Substitutions in a minibinder against a Caulobacter excisionase-family DNA-binding protein

A surface that mixes small nonpolar side chains and an exposed tyrosine with polar and basic groups poses a double problem: a binder must cover the nonpolar patches without stranding the polar groups away from water or a partner. The target here, an excisionase-family DNA-binding domain protein from Caulobacter, presented such a surface to a helical minibinder of 68 residues.

Target sequence: MTSKSDTPTSADRLAYRVREAAQVLAISRSRFYQLVAEGEIRVLKAGARTLVRHSELVAYLDRLEENAAAEHGMRPRRACRR

Starting binder: SNEEFFRLSEDMLEFVEDMIRELIRDGDSDETIINIIERVLRQMTEGNYEEQYRAAMELFRRIRRERA

The two are predicted to dock like this:
Amino acid sequence: MTSKSDTPTSADRLAYRVREAAQVLAISRSRFYQLVAEGEIRVLKAGARTLVRHSELVAYLDRLEENAAAEHGMRPRRACRR
Amino acid sequence: SNEEFFRLSEDMLEFVEDMIRELIRDGDSDETIINIIERVLRQMTEGNYEEQYRAAMELFRRIRRERA
């Protein structure tokens, strides 16, 4: 009945092409394809196009942040030294 | 079901073709590209791996001959 308000904050883009997904992650395309091959990032087959959902990229980055924090106790928002 | 199966194969080969062309352009070695093809196909196909692998390798060799 009521629609949830907000929505799209930065999510005007719901999906990315492979080239764009690799650019957003700041990695080479070969590394991106390796991540897909390892099951770390899932892709969608939409007819003839291959797309990557924004949420999939966010989930991957969240896992990277957690691994880094576990190794060094780093917090993402540290602007000052500790 | 057969039509659906054909469509999935076509989509897979198109994905693999684009991947191959991009990896060659990036300067990756044949060995690296072949390993990525194998792993992608194992992850994304169900039940037709050998047929898909054969088609992908033919495609790779064709692209290599044209760009050599």
């Amino acid at each position: 009945m009521t629609s949830k308000s907000d929505t799209p904050t930065s999510a005007d883009r719901l999906a990315y092409r492979v080239r764009e997904a690799a650019q957003v992650l700041a990695i080479s395309r070969s590394r991106f394809y390796q991540l897909v091959a390892e099951g770390e990032i899932r892709v969608l087959k939409a007819g003839a196009r291959t797309l990557v959902r924004h949420s999939e990229l966010v989930a991957y980055l969240d896992r990277l942040e957690e691994n880094a924090a576990a190794e060094h106790g780093m917090r993402p928002r540290r602007a000052c030294r500790r | 079901s057969n039509e659906e199966f054909f469509r999935l194969s076509e989509d897979m080969l198109e994905f693999v073709e684009d991947m191959i062309r991009e990896l060659i352009r990036d300067g990756d070695s044949d060995e690296t590209i072949i390993n990525i093809i194998e792993r992608v196909l194992r992850q994304m196909t169900e039940g037709n791996y050998e047929e898909q692998y054969r088609a992908a390798m033919e495609l790779f060799r064709r692209i290599r001959r044209e760009r050599a």

All structures and outcomes came from computation, and none was measured experimentally. Each variant was made from, and compared with, the best binder up to that point, termed the parent sequence.

Variant 1. Gln43→Arg replaced a glutamine in binder helix 3 that only grazed target Val36, Ala37, Glu38 and Gly39. The substitution made for a better predicted binder. Arginine hydrogen-bonded to the backbone of target Ala37 and Glu38 and rested against Gly39, probably because its long, cationic side chain could reach the carbonyls exposed at the end of the target helix. It was carried forward.

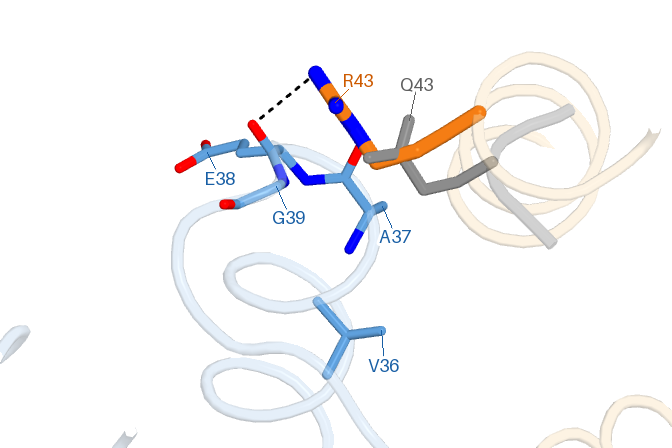
Gln43→Arg beside target Val36, Ala37, Glu38 and Gly39, with the old side chain gray, the new one orange and target residues blue. Each close-up shows one of several predicted models, with close polar atoms joined by dashes; the text follows the consensus of the predictions, so the two can differ.

Variant 2. Glu10→Pro altered a position in binder helix 2 that had no persistent contact with the target. The predicted outcome was a loss of affinity, and the parent sequence was retained. The complex could not be modelled reliably, so no contacts were available to explain the loss.

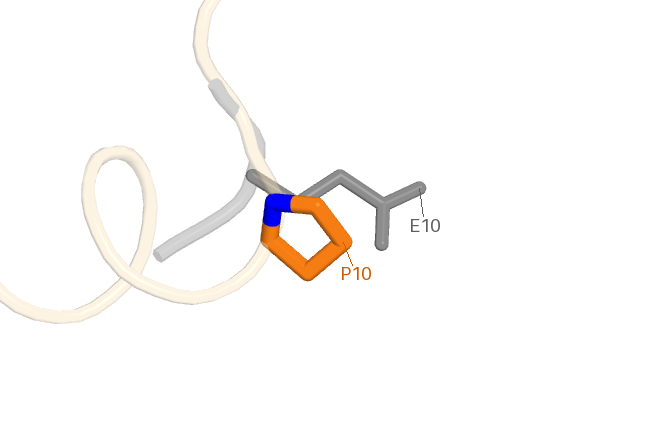
Glu10→Pro laid onto the earlier design's pose, with no target residue near enough to draw.

Variant 3. Met44→Ile changed a helix 3 residue in marginal contact with target Val43. Upon this substitution, the complex was predicted to form far less readily, and methionine was kept. No dependable binding arrangement emerged. Isoleucine branches close to the backbone and may have fitted poorly where the flexible methionine had lain.

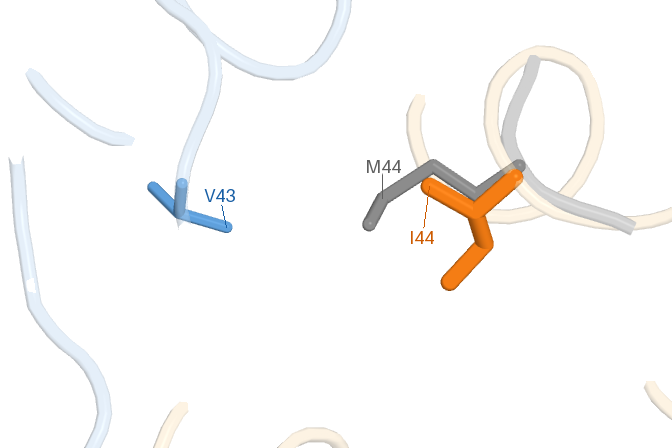
Met44→Ile laid onto the earlier design's pose, near target Val43.

Variant 4. Asp11→Ala and Asp28→Tyr removed two binder carboxylates, one in helix 2 against target Lys45 and one in a loop, hydrogen-bonded to target Ser30. The variant was predicted to gain considerable affinity and became the parent sequence. Ala11 lay against target Ala48 and Arg49, while Tyr28 covered target Ser30 and Gln34 and hydrogen-bonded to the latter. Binder Glu10 and Phe15 also reached target Ala48 and Val18, respectively, although the salt bridge from binder Asp26 to target Arg29 was among the contacts lost. Alanine may have allowed a closer approach while tyrosine added buried surface, but their contributions were not separated.

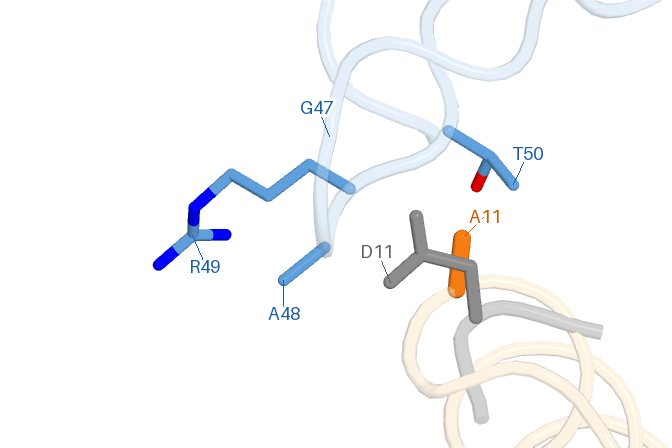
Asp11→Ala near target Gly47, Ala48, Arg49 and Thr50, with the old binder laid onto the new pose.

Variant 5. Glu22→Leu was combined with Ile36→Tyr. In helix 2, Glu22 had touched target Tyr33, formed a salt bridge with Arg29 and made a backbone hydrogen bond to Ser30; in helix 3, Ile36 had skimmed target Tyr33, Gln34 and Ala37. The pair appeared to leave predicted affinity far lower and was discarded. Leu22 kept the packing but neither polar bond, Tyr36 met target Gln34, and binder Asp18 took up target Arg29 and Tyr33. Lost polar contacts or crowding by the new ring could have been responsible.

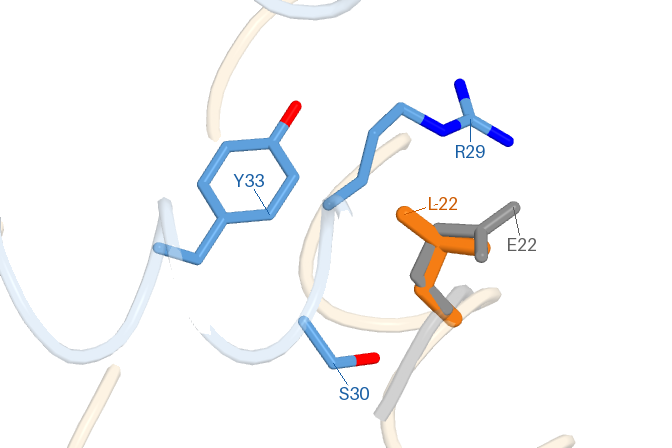
Glu22→Leu with target Arg29, Ser30 and Tyr33.

Variant 6. Val40→Pro replaced a helix 3 residue seated on target Ala37. This made for a far worse binder in the prediction, and valine stayed. The binder could not be placed with confidence. Proline lacks the amide hydrogen needed within a helix and probably distorted this one.

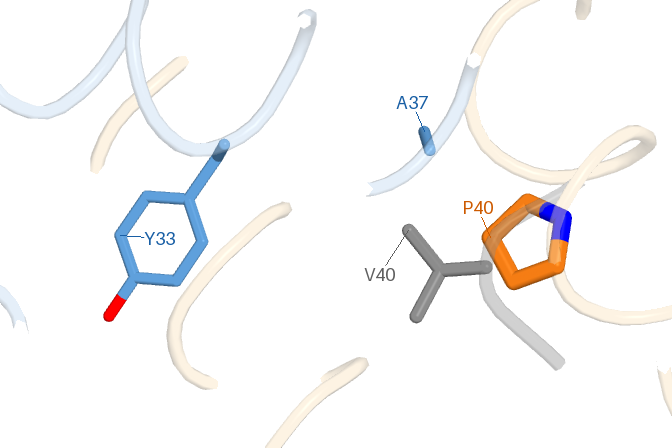
Val40→Pro with target Tyr33 and Ala37.

Variant 7. Glu22→Asp shortened the acidic binder residue facing target Arg29, Ser30 and Tyr33. A loss of affinity was predicted, and the substitution was dropped. Aspartate preserved the existing interactions and even added a hydrogen bond to target Tyr33, so the contacts did not account for the result.

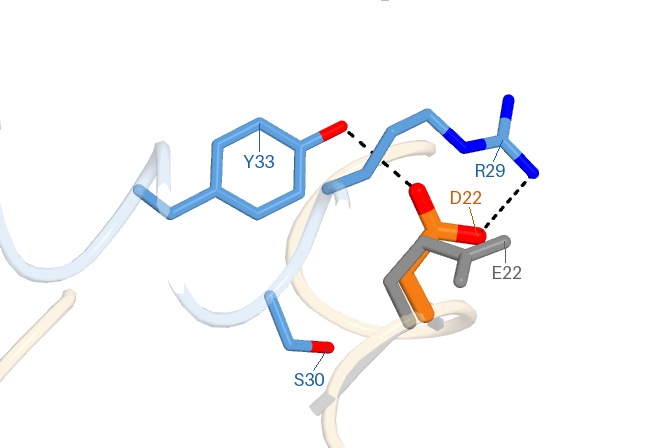
Glu22→Asp with target Arg29, Ser30 and Tyr33.

Variant 8. Glu22→Asp, opposite target Arg29, was next paired with Val40→Ile, opposite target Ala37. With both substitutions, the modelled complex formed far less readily, and neither was kept. Asp22 again bonded to target Arg29 and Tyr33 but lacked the backbone bond to Ser30, while Ile40 touched target Val36 as well as Ala37. Because the loss exceeded that for Glu22→Asp alone, isoleucine probably added a penalty, perhaps by wedging the helices apart.

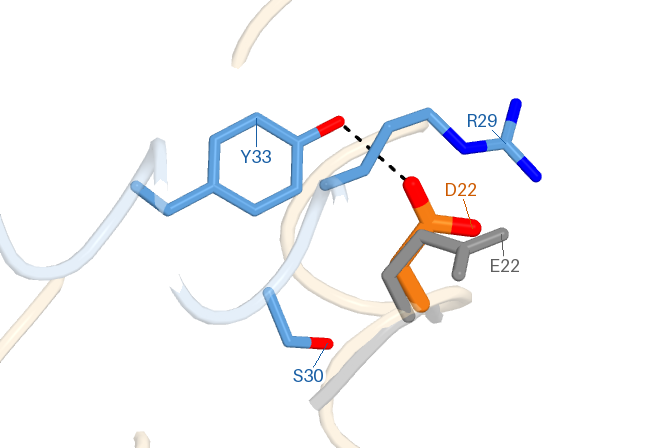
Glu22→Asp in the double variant, with target Arg29, Ser30 and Tyr33.

Variant 9. Leu23→Phe enlarged a helix 2 residue lying against target Ser30. The variant was expected to lose much affinity and was set aside. The ring touched target Ser30, Tyr33 and Gln34, but binder Glu22 lost its contacts with Ser30 and Tyr33, and binder Asp26 its packing against Ser30. The added bulk seemed to have displaced its neighbours.

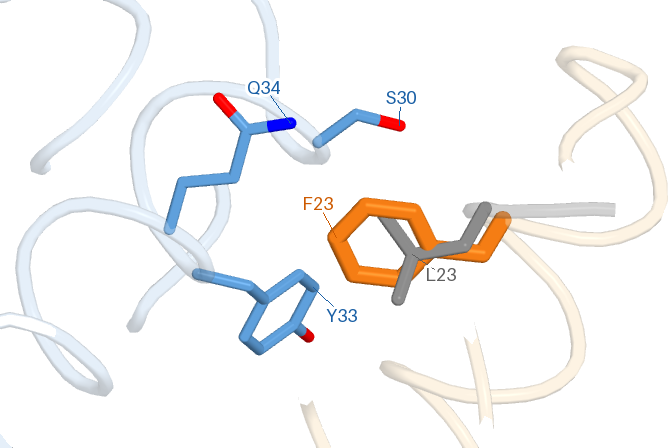
Leu23→Phe with target Ser30, Tyr33 and Gln34.

Variant 10. Glu14→Phe replaced a helix 2 residue at the fringe of target Ala48 and Arg49. It seemed to leave computed affinity about where it was and was not adopted. The ring found no lasting partner, suggesting that it had little surface to bury. Elsewhere, target Tyr33 exchanged packing with binder Glu22 for a hydrogen bond with binder Asp18.

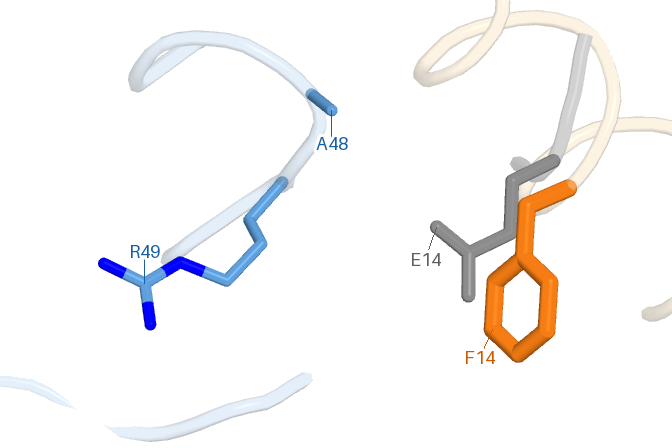
Glu14→Phe with target Ala48 and Arg49.

Variant 11. Met19→Leu and Asp26→Lys changed two helix 2 residues, the first resting on target Tyr33 and the second hydrogen-bonded to target Ser30. Together they made for a worse predicted binder and were not retained. Leu19 still met target Tyr33, but Lys26 only brushed target Ser28 and Ser30, and binder Glu22 lost contact with Ser30 and Tyr33. Lysine may have suited this basic region poorly, though a cost from leucine could not be excluded.

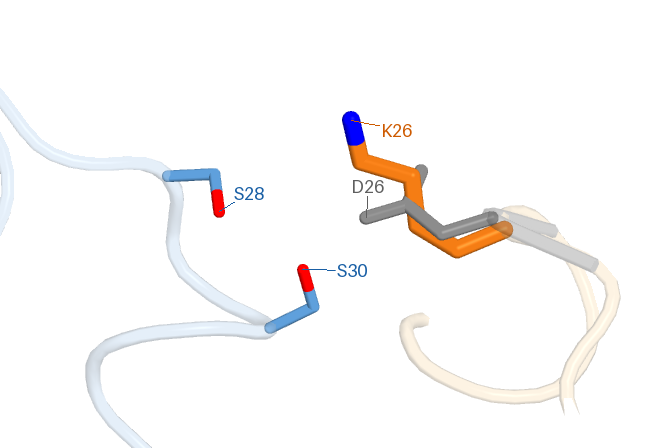
Asp26→Lys with target Ser28 and Ser30.

Variant 12. Met19→Tyr put an aromatic ring where methionine had lain against target Tyr33. The predicted outcome was a large loss of affinity, leaving the parent sequence in place. No reliable complex was obtained; the rigid ring was plausibly too large for this central position.

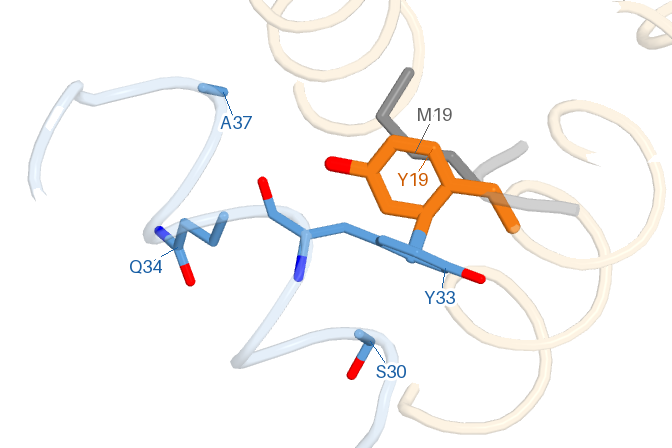
Met19→Tyr with target Ser30, Tyr33, Gln34 and Ala37.

Variant 13. Ala11→Leu and Leu23→Gln altered the binder's contacts with target Ala48 and Arg49 and with target Ser30, respectively. After these substitutions, the complex was computed to form far less readily, and both were discarded. Leu11 retained only target Ala48, whereas Gln23 gained hydrogen bonds to target Gln34 and the Ser30 backbone. Crowding at position 11 or the cost of stripping water from the glutamine may have outweighed the new bonds.

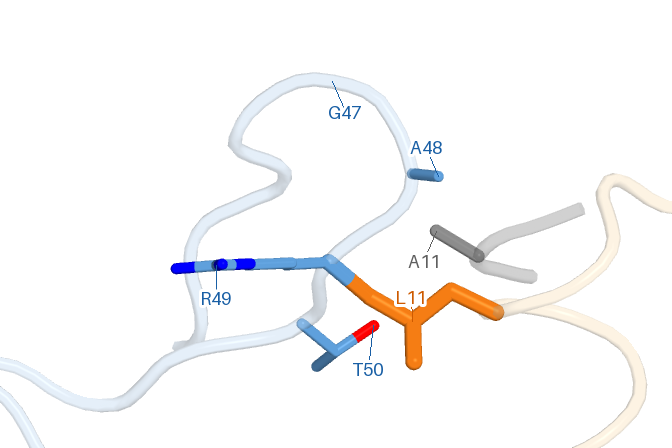
Ala11→Leu with target Gly47, Ala48, Arg49 and Thr50.

Variant 14. Asp26→Leu replaced a hydrogen-bonding partner of target Ser30, and Ile36→Gly removed a side chain loosely adjoining target Tyr33, Gln34 and Ala37. The variant was predicted to lose substantial affinity and was not kept. Its placement on the target was uncertain. Leucine's side chain cannot hydrogen-bond, and glycine may have destabilized helix 3, so either could have contributed.

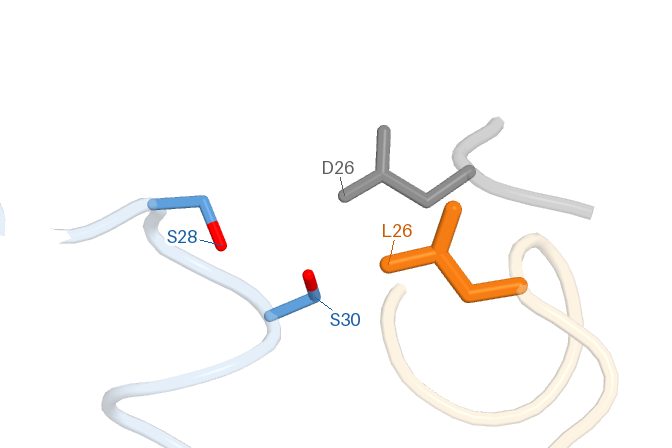
Asp26→Leu with target Ser28 and Ser30.

Variant 15. Glu10→Pro recurred, now in a parent sequence whose Glu10 lay against target Ala48. It appeared to leave predicted affinity higher and was carried forward. Proline kept the Ala48 contact. The same substitution had been unfavorable in variant 2, before Ala11 and Tyr28 were present, which suggested that its compact ring helped only once this part of the binder sat against the target.

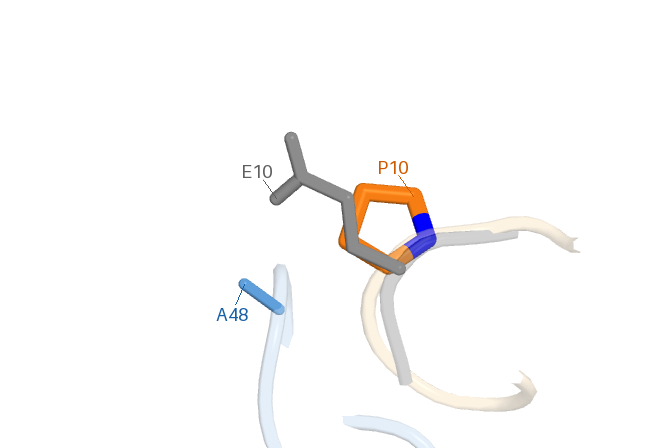
Glu10→Pro with target Ala48.

Variant 16. Asp26→Glu lengthened the binder carboxylate bonded to target Ser30. This made for an essentially unchanged binder in the prediction, and aspartate remained. Glu26 touched Ser30 without the hydrogen bond, and binder Glu22 and Tyr28 also lost contacts with that serine. New bonds from binder Asp18 to target Arg29 and Tyr33 may have compensated.

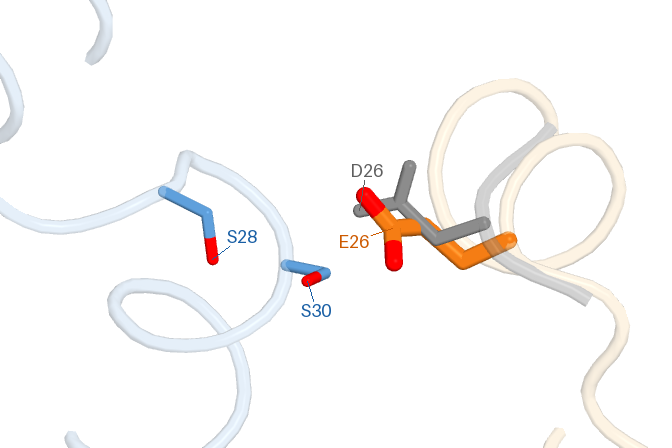
Asp26→Glu with target Ser28 and Ser30.

Variant 17. Pro10→Phe replaced the binder proline resting on target Ala48. The computed outcome was a loss of affinity, so proline was kept. Phenylalanine made no stable contact, while binder Met12 and Phe15 lost their packing against target Lys45 and Val36, respectively. Proline had probably helped to seat this stretch of helix 2 in a way that hydrophobic bulk could not.

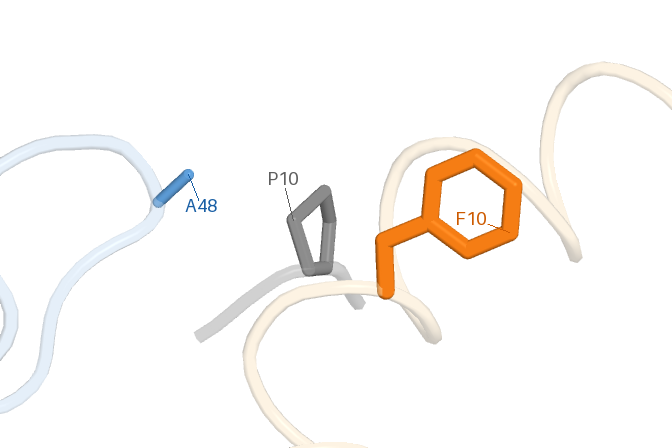
Pro10→Phe with target Ala48.

Variant 18. Glu22→Ala and Val40→Ala trimmed the binder side chains that paired with target Arg29 and covered target Ala37. Upon these substitutions, the complex was predicted to form about as readily, and the parent sequence stood. Ala22 kept the contacts with target Ser30 and Tyr33, Ala40 still reached target Ala37, and binder Asp18 engaged target Arg29 and Tyr33. The salt bridge from position 22 thus seemed dispensable here, making its loss an unlikely sole explanation for variant 5.

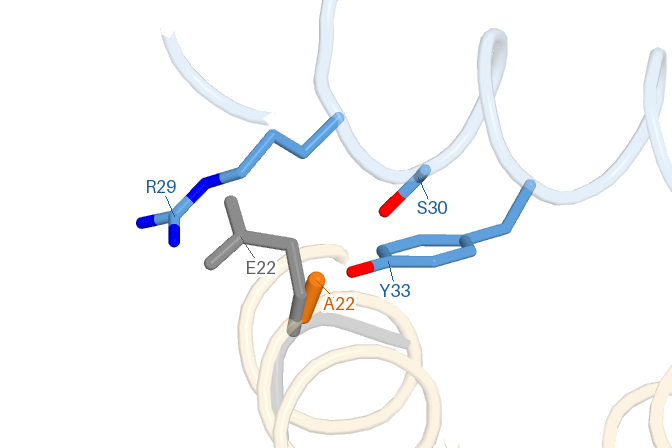
Glu22→Ala with target Arg29, Ser30 and Tyr33.

The best design overall was variant 15, which carried Glu10→Pro, Asp11→Ala, Asp28→Tyr and Gln43→Arg. Its interface was modelled with confidence, and it was predicted to bind far better than the starting design.

Final binder: SNEEFFRLSPAMLEFVEDMIRELIRDGYSDETIINIIERVLRRMTEGNYEEQYRAAMELFRRIRRERA

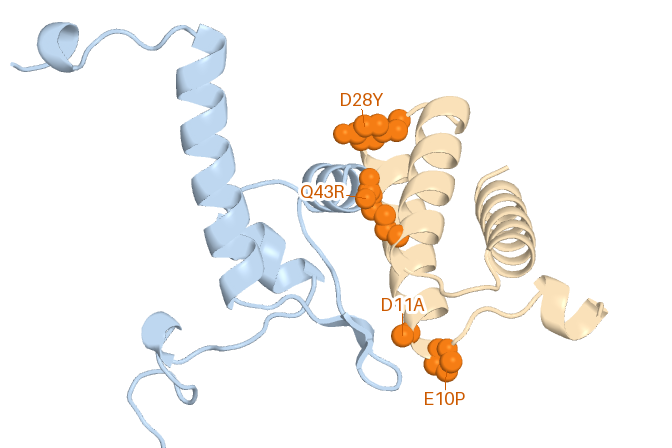
The final complex, with the target pale blue, the binder pale orange and the side chains that differ from the start as orange spheres.

The predictions favored a closely fitted nonpolar centre. Binder Phe15, which was never varied, spanned target Val18, Tyr33, Val36, Val43 and Thr50. Around it, binder Met19, Leu23, Val40 and Met44 met target Tyr33, Ser30, Ala37 and Val43, respectively. At one edge, the preferred binder placed compact residues against the target loop at Ala48: alanine at position 11 and, once Ala11 and Tyr28 were present, proline at 10.

At the polar rim, the predictions favored binder Arg43 for the backbone of target Ala37 and Glu38, an acidic residue at position 26 beside target Ser30, and Tyr28, tested only together with Ala11, over target Ser30 and Gln34. Target Arg29 could pair with either Glu22 or Asp18 of the binder. The predictions disfavored aromatic rings at binder positions 10, 19 and 23, aspartate at 22, isoleucine at 44, and proline or probably isoleucine at 40. Extra contacts from a new side chain did not ensure higher predicted affinity, particularly when its neighbours lost theirs.